# Side chains along a strand edge: minibinder variants against a glyoxalase-like protein

An exposed β-strand edge offers backbone hydrogen bonds to almost any partner strand, so a selective binder must also fit the side chains around it. On this target, a glyoxalase-like domain-containing protein from Actinomycetes, the edge lay beside a helix whose small residues gave way to an acidic patch. A 67-residue minibinder had to accommodate all of these features. The structures and outcomes reported here came from a computational model and, though plausible, were never tested by experiment.

Target sequence: MEVTFDAEDPSALAAFWSEFAGDEIELTFVWSDAPKIEKNRVHLDLASTSPENQADIVARALELGAEHADVGQRDVPWVVLRDPQGNEFCVLEPRPEYTGVVAAVVVDARDPLAAAQATGHPVVRSGDGFASVRPEAGGPWLEFVRTDDADPFANRVRVRWAAPVV

Starting binder: VRFDAETVLGLPDPPYLDESGERTVYAMVDDYEDGDYRVHLEAELYFRDGKLVEVKLPRFERTPLPR

Predicted complex (target, then binder):
């Protein structure tokens, strides 16, 4: 699975994300001078193994230039941050279903189940307002989450996945 | 670690053109220790007209050092 970031400074943004994203996803940073105007439709969820590990990931991200973010979340067990170029991401509380450093790539969609089915991968979990596939065995989840906003598509952050093996 | 023009001047392998023929690509591989971890880094840096226009990180791995 590949995630692409538009970046005014591809070098600096690559250096930041190299600290957190392991080898579970391919990261690409493409030069752009376009400003970030809207919340991204795609964000990364980082996994943690304990409350202490969650706090350590957050502290490291802040040290490297991330900031806390308020995107309308309330009292939730995860932490919402922005990277040094304002891209939203989350650091999740420990959960047993996540086995790597990247828990999921999250995509806002008007119809999460339809978006998940359109990948051609089996829907491995679904519920009210979400549906997830797992394009690569043992890898991060690709999770679609309902939004009422305009048609979701990658603006500054984009995701691409391989079709099911033929 | 830095992903920039100064870093690519030090790389041992020559650059190559991408599939479009429009960008010069430098492949970077590095292994180093960072505290209690070994880091393995693989990157591709794409230049157009001498400007860095893309960085790919196909692999960045942190592994605990053996005891």
């Amino acid at each position: 699975m590949e995630v692409t970031f538009d970046a005014e400074d591809p070098s600096a943004l690559a250096a930041f994300w190299s600290e957190f994203a392991g080898d579970e996803i391919e990261l690409t940073f493409v030069w752009s001078d376009a400003p970030k105007i809207e919340k991204n439709r795609v964000h990364l969820d980082l996994a943690s193994t304990s409350p202490e590990n969650q706090a350590d990931i957050v502290a490291r991200a802040l040290e490297l230039g991330a900031e806390h973010a308020d995107v309308g979340q309330r009292d939730v067990p995860w932490v919402v941050l922005r990277d040094p170029q304002g891209n939203e991401f989350c650091v999740l509380e420990p959960r047993p279903e996540y086995t790597g450093v990247v828990a999921a790539v999250v995509v806002d969609a008007r119809d999460p189940l339809a978006a998940a089915q359109a990948t051609g991968h089996p829907v491995v979990r679904s519920g009210d307002g979400f549906a997830s596939v797992r394009p690569e065995a043992g890898g991060p989840w690709l999770e679609f989450v309902r939004t009422d906003d305009a048609d979701p598509f990658a603006n500054r952050v984009r995701v691409r996945w391989a079709a099911p093996v033929v | 670690v830095r992903f920039d023009a100064e870093t690519v001047l030090g790389l041992p392998d020559p650059p190559y053109l991408d599939e479009s023929g429009e960008r010069t690509v430098y492949a970077m591989v590095d292994d180093y220790e960072d505290g209690d971890y070994r880091v393995h880094l693989e990157a591709e840096l794409y230049f157009r007209d001498g400007k860095l226009v893309e960085v790919k990180l196909p692999r960045f791995e942190r592994t605990p050092l053996p005891r």

The binder's third strand paired with the target edge, its V53, V55 and L57 making backbone hydrogen bonds to target W31, F29 and L27, respectively. Each candidate was compared with its parent, the best design up to that point. All substitutions refer to the binder.

## The middle of the paired strand

V55M greatly reduced predicted binding. In the parent, this valine rested against P10 and A14 of the target helix while its backbone paired with target F29. With methionine, the model found no reliable binding arrangement, possibly because the longer side chain could not fit while the strands stayed paired.

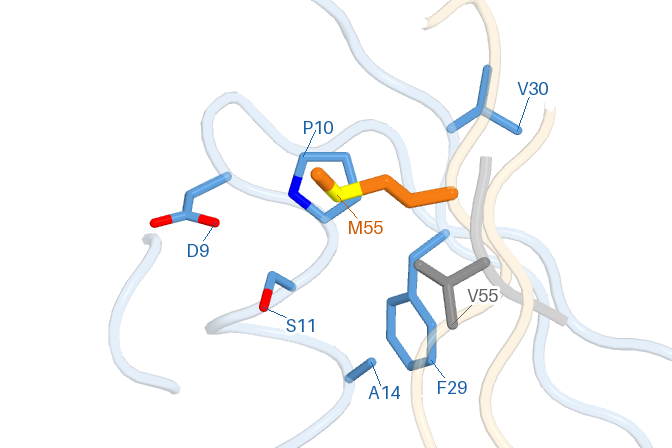
V55M overlaid on the parent's pose near target P10, A14 and F29, with the old side chain gray, the new one orange and target residues blue. Each close-up shows one of several predicted models, with close polar atoms joined by dashes; the text goes by what most predictions agree on, which may be fewer bonds.

With V55I, predicted binding was also sharply reduced. Isoleucine keeps valine's β-branch and adds only a methylene group, yet the binder could no longer be placed with confidence. The space beside target P10 and A14 appeared to allow very little extra bulk.

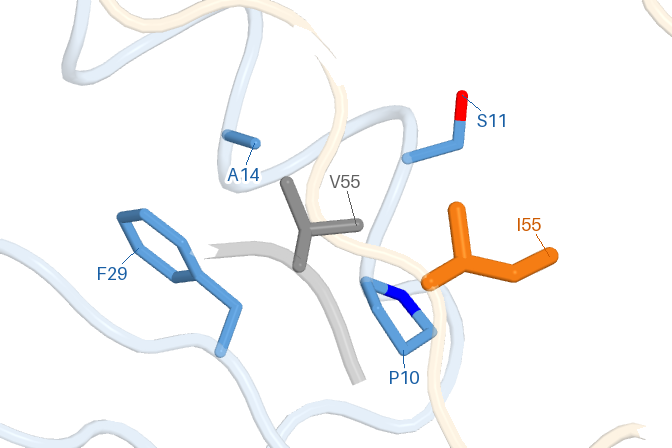
V55I overlaid on the parent's pose beside target P10, S11, A14 and F29.

V55A reduced predicted binding by a large margin and left the complex uncertain. Alanine should cause no crowding, but it lacks the branches that reached the target helix. Taken with the larger replacements, this suggested a space closely matched to valine.

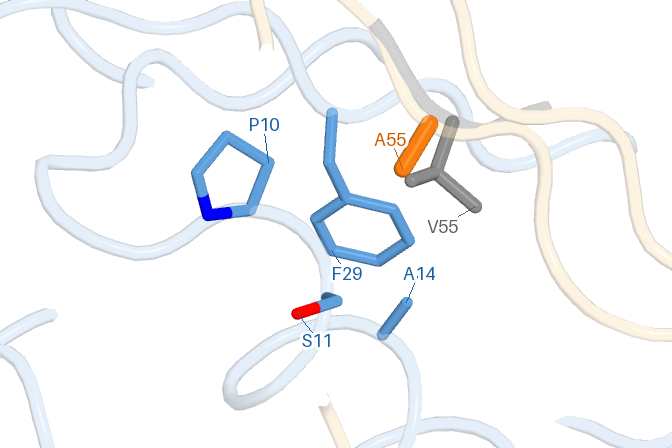
V55A with target P10, S11, A14 and F29.

Next door, E54Y strongly reduced predicted binding. The glutamate had lain across target T28 and V30, on the opposite face of the paired strands. Although tyrosine generally suits β-sheets, this candidate gave no dependable pose, so the contacts could not show what the ring disturbed.

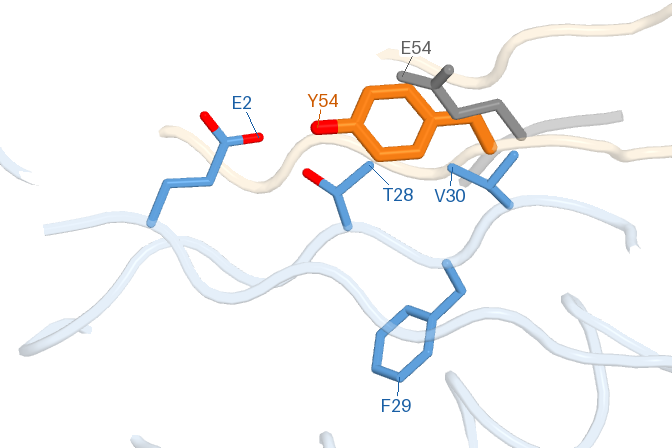
E54Y on the parent's pose, near target T28 and V30.

## The N-terminal loop and the flanks of the strand

The candidate F3K/D4S/P58D showed reduced predicted binding. In the binder's N-terminal loop, F3 had covered target S11, A14 and A15 and made a backbone hydrogen bond to S11. Binder D4 and P58 had only grazed target S11 and E26, respectively. No convincing complex emerged. Losing the aromatic cover on the helix was a plausible cause, but F3K was never tested alone.

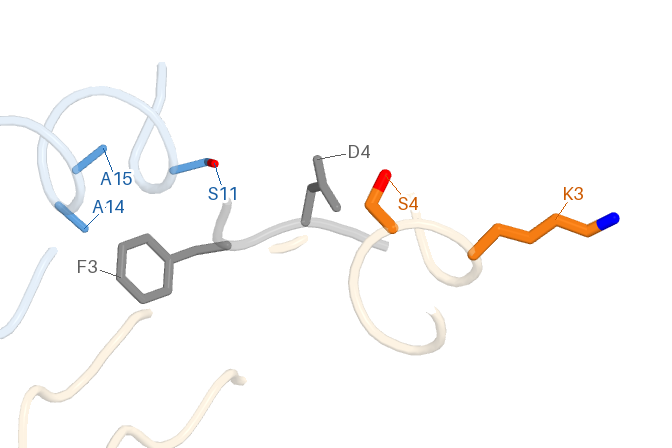
F3K and D4S overlaid on the parent's pose at target S11, A14 and A15.

K51R left predicted binding essentially unchanged. Lysine, early in the third strand, had leaned on target W31, whereas arginine scarcely reached it, and binder L57 lost its contact with target A14. Neither contact seemed decisive, and the parent was retained.

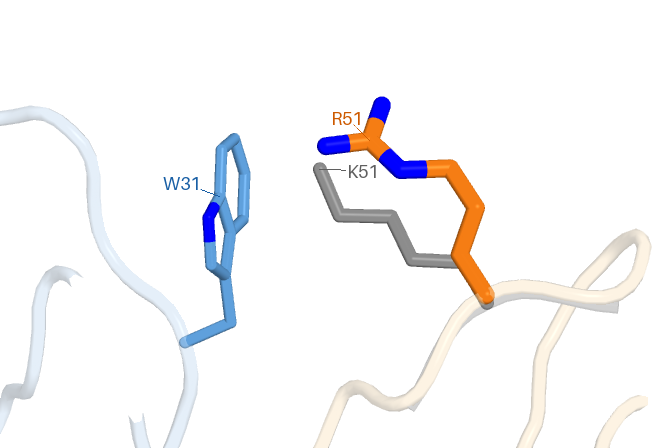
K51R beside target W31.

For K51Y/K56E/F60H, predicted binding was greatly reduced. The original side chains had met target W31, T28 and S18, respectively, and the variant had no trustworthy pose. Reversing the charge at binder position 56 may have been unfavorable near an acidic surface, but its effect could not be separated from the others.

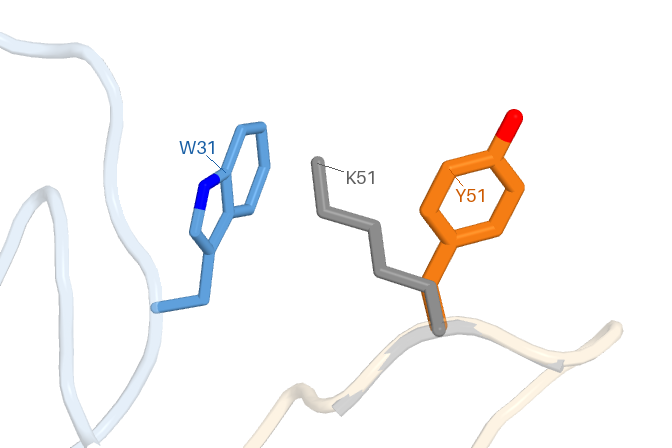
K51Y laid onto the parent's pose next to target W31.

F3T/V55I/K56Y likewise caused a large reduction in predicted binding. It shrank the loop residue covering the target helix, enlarged the valine facing target P10 and A14, and put a ring in place of the lysine on target T28. The binder's placement became uncertain. V55I had been enough to do that alone, so little could be inferred about the other substitutions.

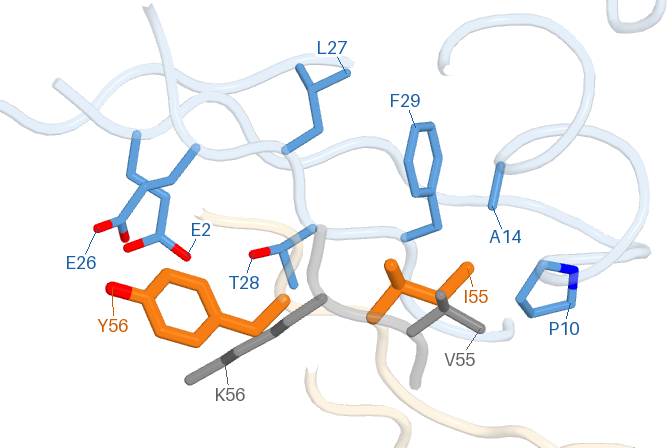
V55I and K56Y on the parent's pose, with target P10, A14, T28 and F29.

## The acidic end of the helix

F60V improved predicted binding and was carried forward. Phenylalanine, late in the third strand, had touched target S18 and paired through its backbone with target D23. Valine kept those interactions and also reached target G22, while binder L57 gained packing against target L27. A compact, strand-favoring side chain may have let this segment settle more comfortably.

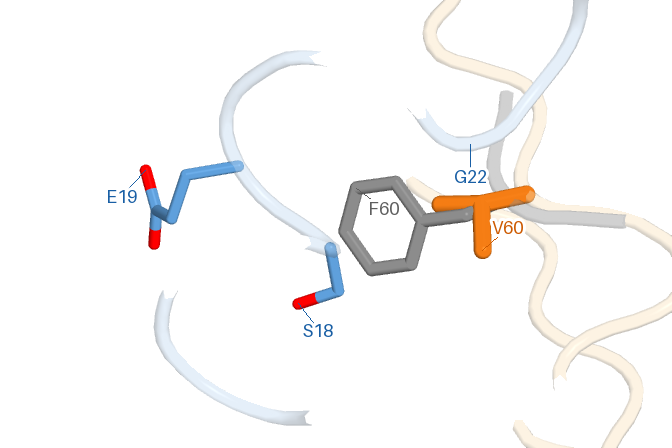
F60V near target S18, E19 and G22.

Predicted binding was about the same after D34R, which was not kept. On the binder's first strand, the aspartate had sat close to the like charge of target E19 while forming a salt bridge with target R60. Arginine reversed the arrangement, bridging to E19 but approaching R60, and so apparently traded one repulsion for another. Binder R62 gained hydrogen bonds to the target backbone at E19 and A21, while binder L57 and V60 lost some packing.

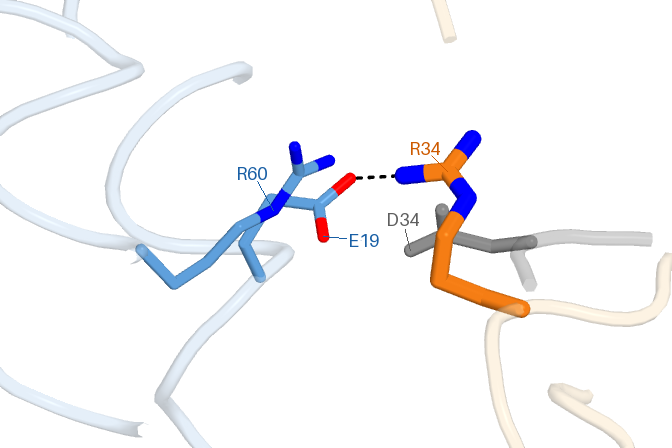
D34R with target E19 and R60.

D34Q improved predicted binding and joined F60V in the parent. Neutral glutamine hydrogen-bonded to target E19, giving up the salt bridge but repelling neither charged neighbor. Binder R62 again reached the target backbone at E19 and A21, and binder V60 again lost its packing on target S18 and G22. Because D34R shared those shifts, relief of repulsion seemed the likelier explanation, perhaps helped by binder L57 staying against target L27.

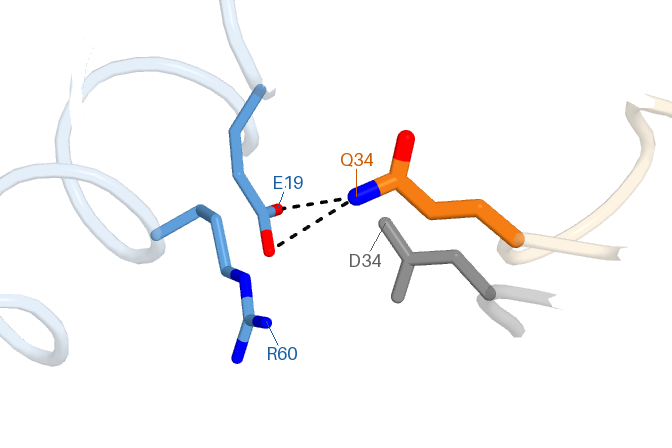
D34Q with target E19 and R60.

## The ends of the paired strand

V53T made no appreciable difference to predicted binding, and valine stayed. Both residues formed the same backbone hydrogen bond with target W31. Threonine has a similar branched shape, and its hydroxyl probably mattered little at a position that engaged the target through the main chain.

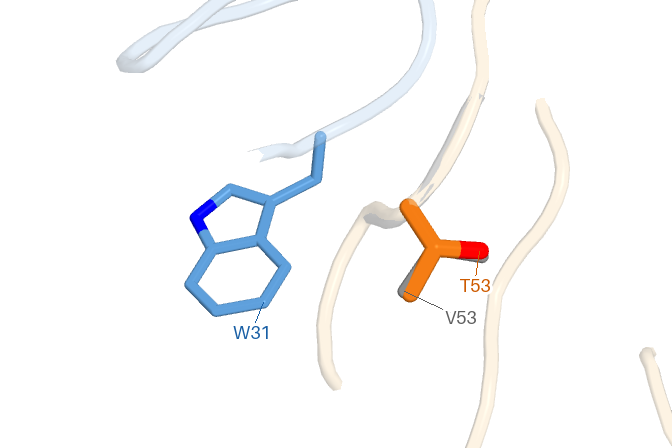
V53T beside target W31.

The reversal V60F greatly reduced predicted binding. The ring pressed against target S18 and G22, but the backbone bond to target D23 disappeared and binder L57 came away from S18. Phenylalanine had made that backbone bond in the starting design, so its loss could not be the whole explanation. Both comparisons suggested that the ring fitted less well than valine.

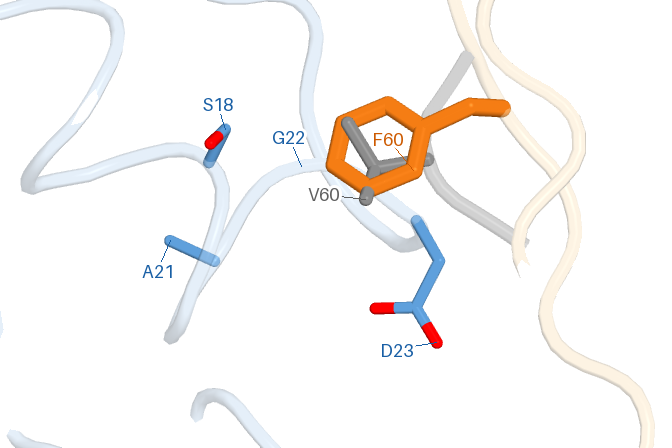
V60F among target S18, A21, G22 and D23.

## The binder sheet over the helix and its following loop

With A27P/V39Y/P58L, predicted binding improved, and all three substitutions entered the parent. On the binder's second strand, V39 had made no lasting target contact, whereas tyrosine reached far enough to hydrogen-bond with target E19. Binder position 27 stayed out of steady contact, and position 58 still only brushed target E26. Binder R62 gained packing on target F20. The tyrosine offered the most visible explanation, but adding or removing a proline can reshape a strand, so credit remained with the set.

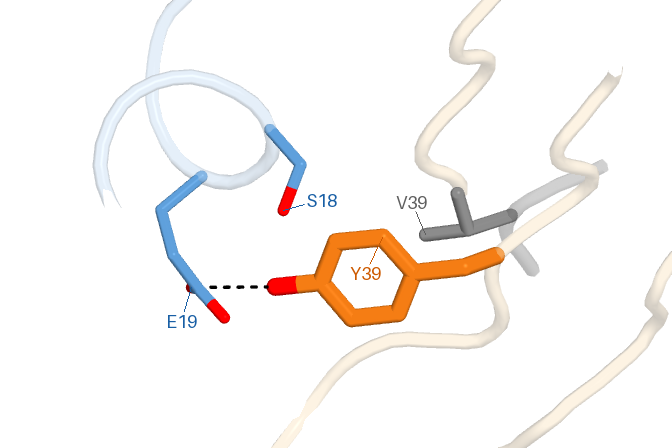
V39Y near target S18 and E19.

D13F/Y32R/V60F sharply reduced predicted binding. Binder position 13 had no steady target contact before or after, and position 32 lost its light touch on target S18. Valine 60, which in this parent again rested on S18, gave way to a ring that also met target G22, with backbone pairing to target D23. Meanwhile, binder Q34 and Y39 lost their hydrogen bonds to target E19, and binder R62 lost its bond to the S18 backbone. This agreed with the earlier cost of phenylalanine, although the other substitutions may have contributed.

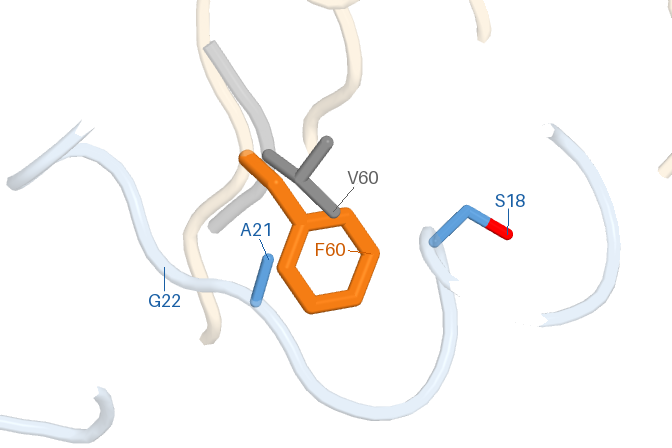
V60F beside target S18, A21 and G22.

Predicted binding was heavily reduced by V53M/R59K/V60H. Methionine added packing on target W31, and lysine, like the arginine before it, only skimmed target D23. Histidine exchanged valine's packing on target S18 for glancing contacts with that residue and the following loop. Binder Y39 let go of target E19, and binder R62 lost its hold on the target's S18 backbone and F20. Bulk at position 60 was again a reasonable suspect, though it was not isolated here.

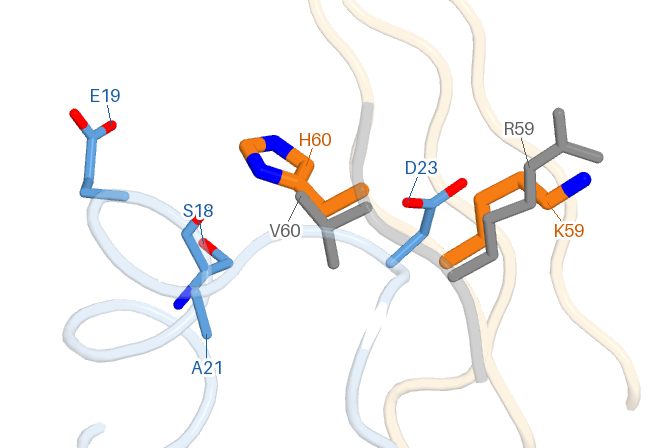
V60H and R59K with target S18, E19, A21 and D23.

## The basic side chains of the third strand

R62I greatly reduced predicted binding. Arginine had lain along target E19 and F20 and hydrogen-bonded to the backbone of target S18 and A21. Carbonyls exposed at the end of a helix suit a guanidinium group, and isoleucine has neither the reach nor the side-chain donors to replace it. That probably explained why no credible complex remained.

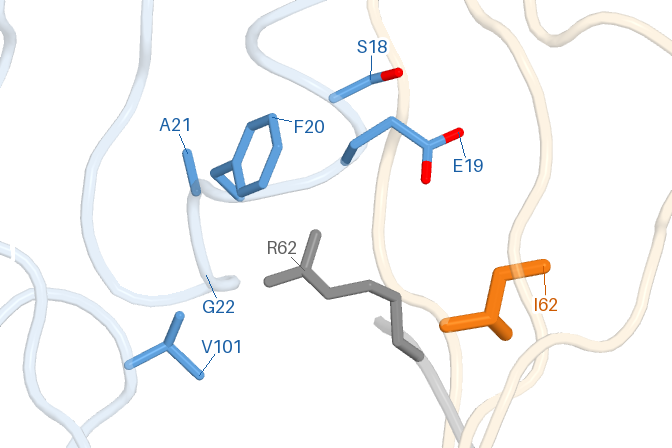
R62I overlaid on the parent's pose near target S18, E19, F20 and A21.

K56S also brought a large reduction in predicted binding. The lysine had stretched across target T28, and with serine the model could not settle on a pose. Serine may have been too short to supply that cross-strand packing, and the loss of positive charge could also have mattered.

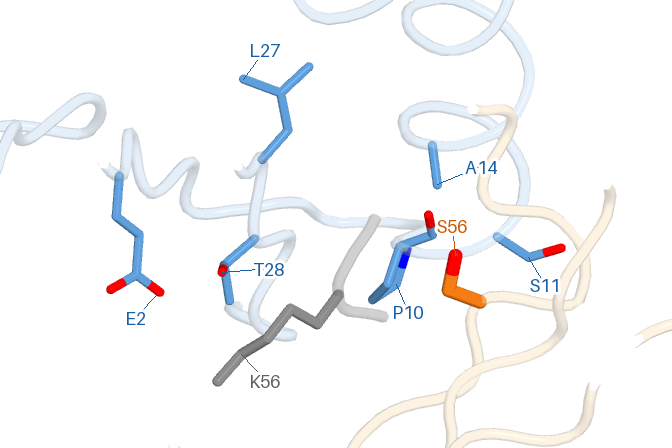
K56S on the parent's pose, near target L27 and T28.

## The whole interface

The best design carried A27P/D34Q/V39Y/P58L/F60V, and its predicted binding was greatly improved over the start, with a confidently modelled interface.

Final binder: VRFDAETVLGLPDPPYLDESGERTVYPMVDDYEQGDYRYHLEAELYFRDGKLVEVKLLRVERTPLPR

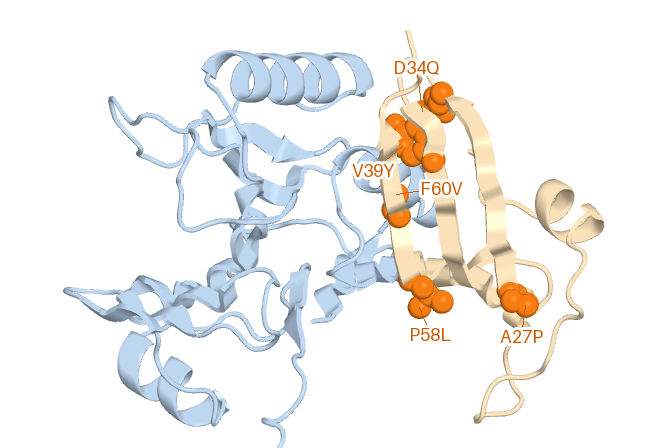
The final complex, with the target pale blue, the binder pale orange and side chains that differ from the start as orange spheres.

The predictions favored a binder that paired with the target edge through positions 53, 55 and 57, with valine at 55 facing target P10 and A14. Alanine, isoleucine and methionine were all costly there. They also favored keeping the long, charged side chains of binder E54 and K56 over target T28, rather than tyrosine and serine, respectively. Binder F3 and L57 supplied hydrophobic cover for the helix, although neither was varied alone, while positions 51 and 53 tolerated conservative changes.

At the acidic end of the helix, the predictions preferred compact valine at binder position 60, arginine at 62 to reach the target backbone, and neutral hydrogen-bond donors toward target E19: glutamine at 34 and, less certainly, tyrosine at 39. They argued against a bulky ring at binder position 60, a short hydrophobic residue at 62, and either charge at 34, where the target presented an acid and a base close together.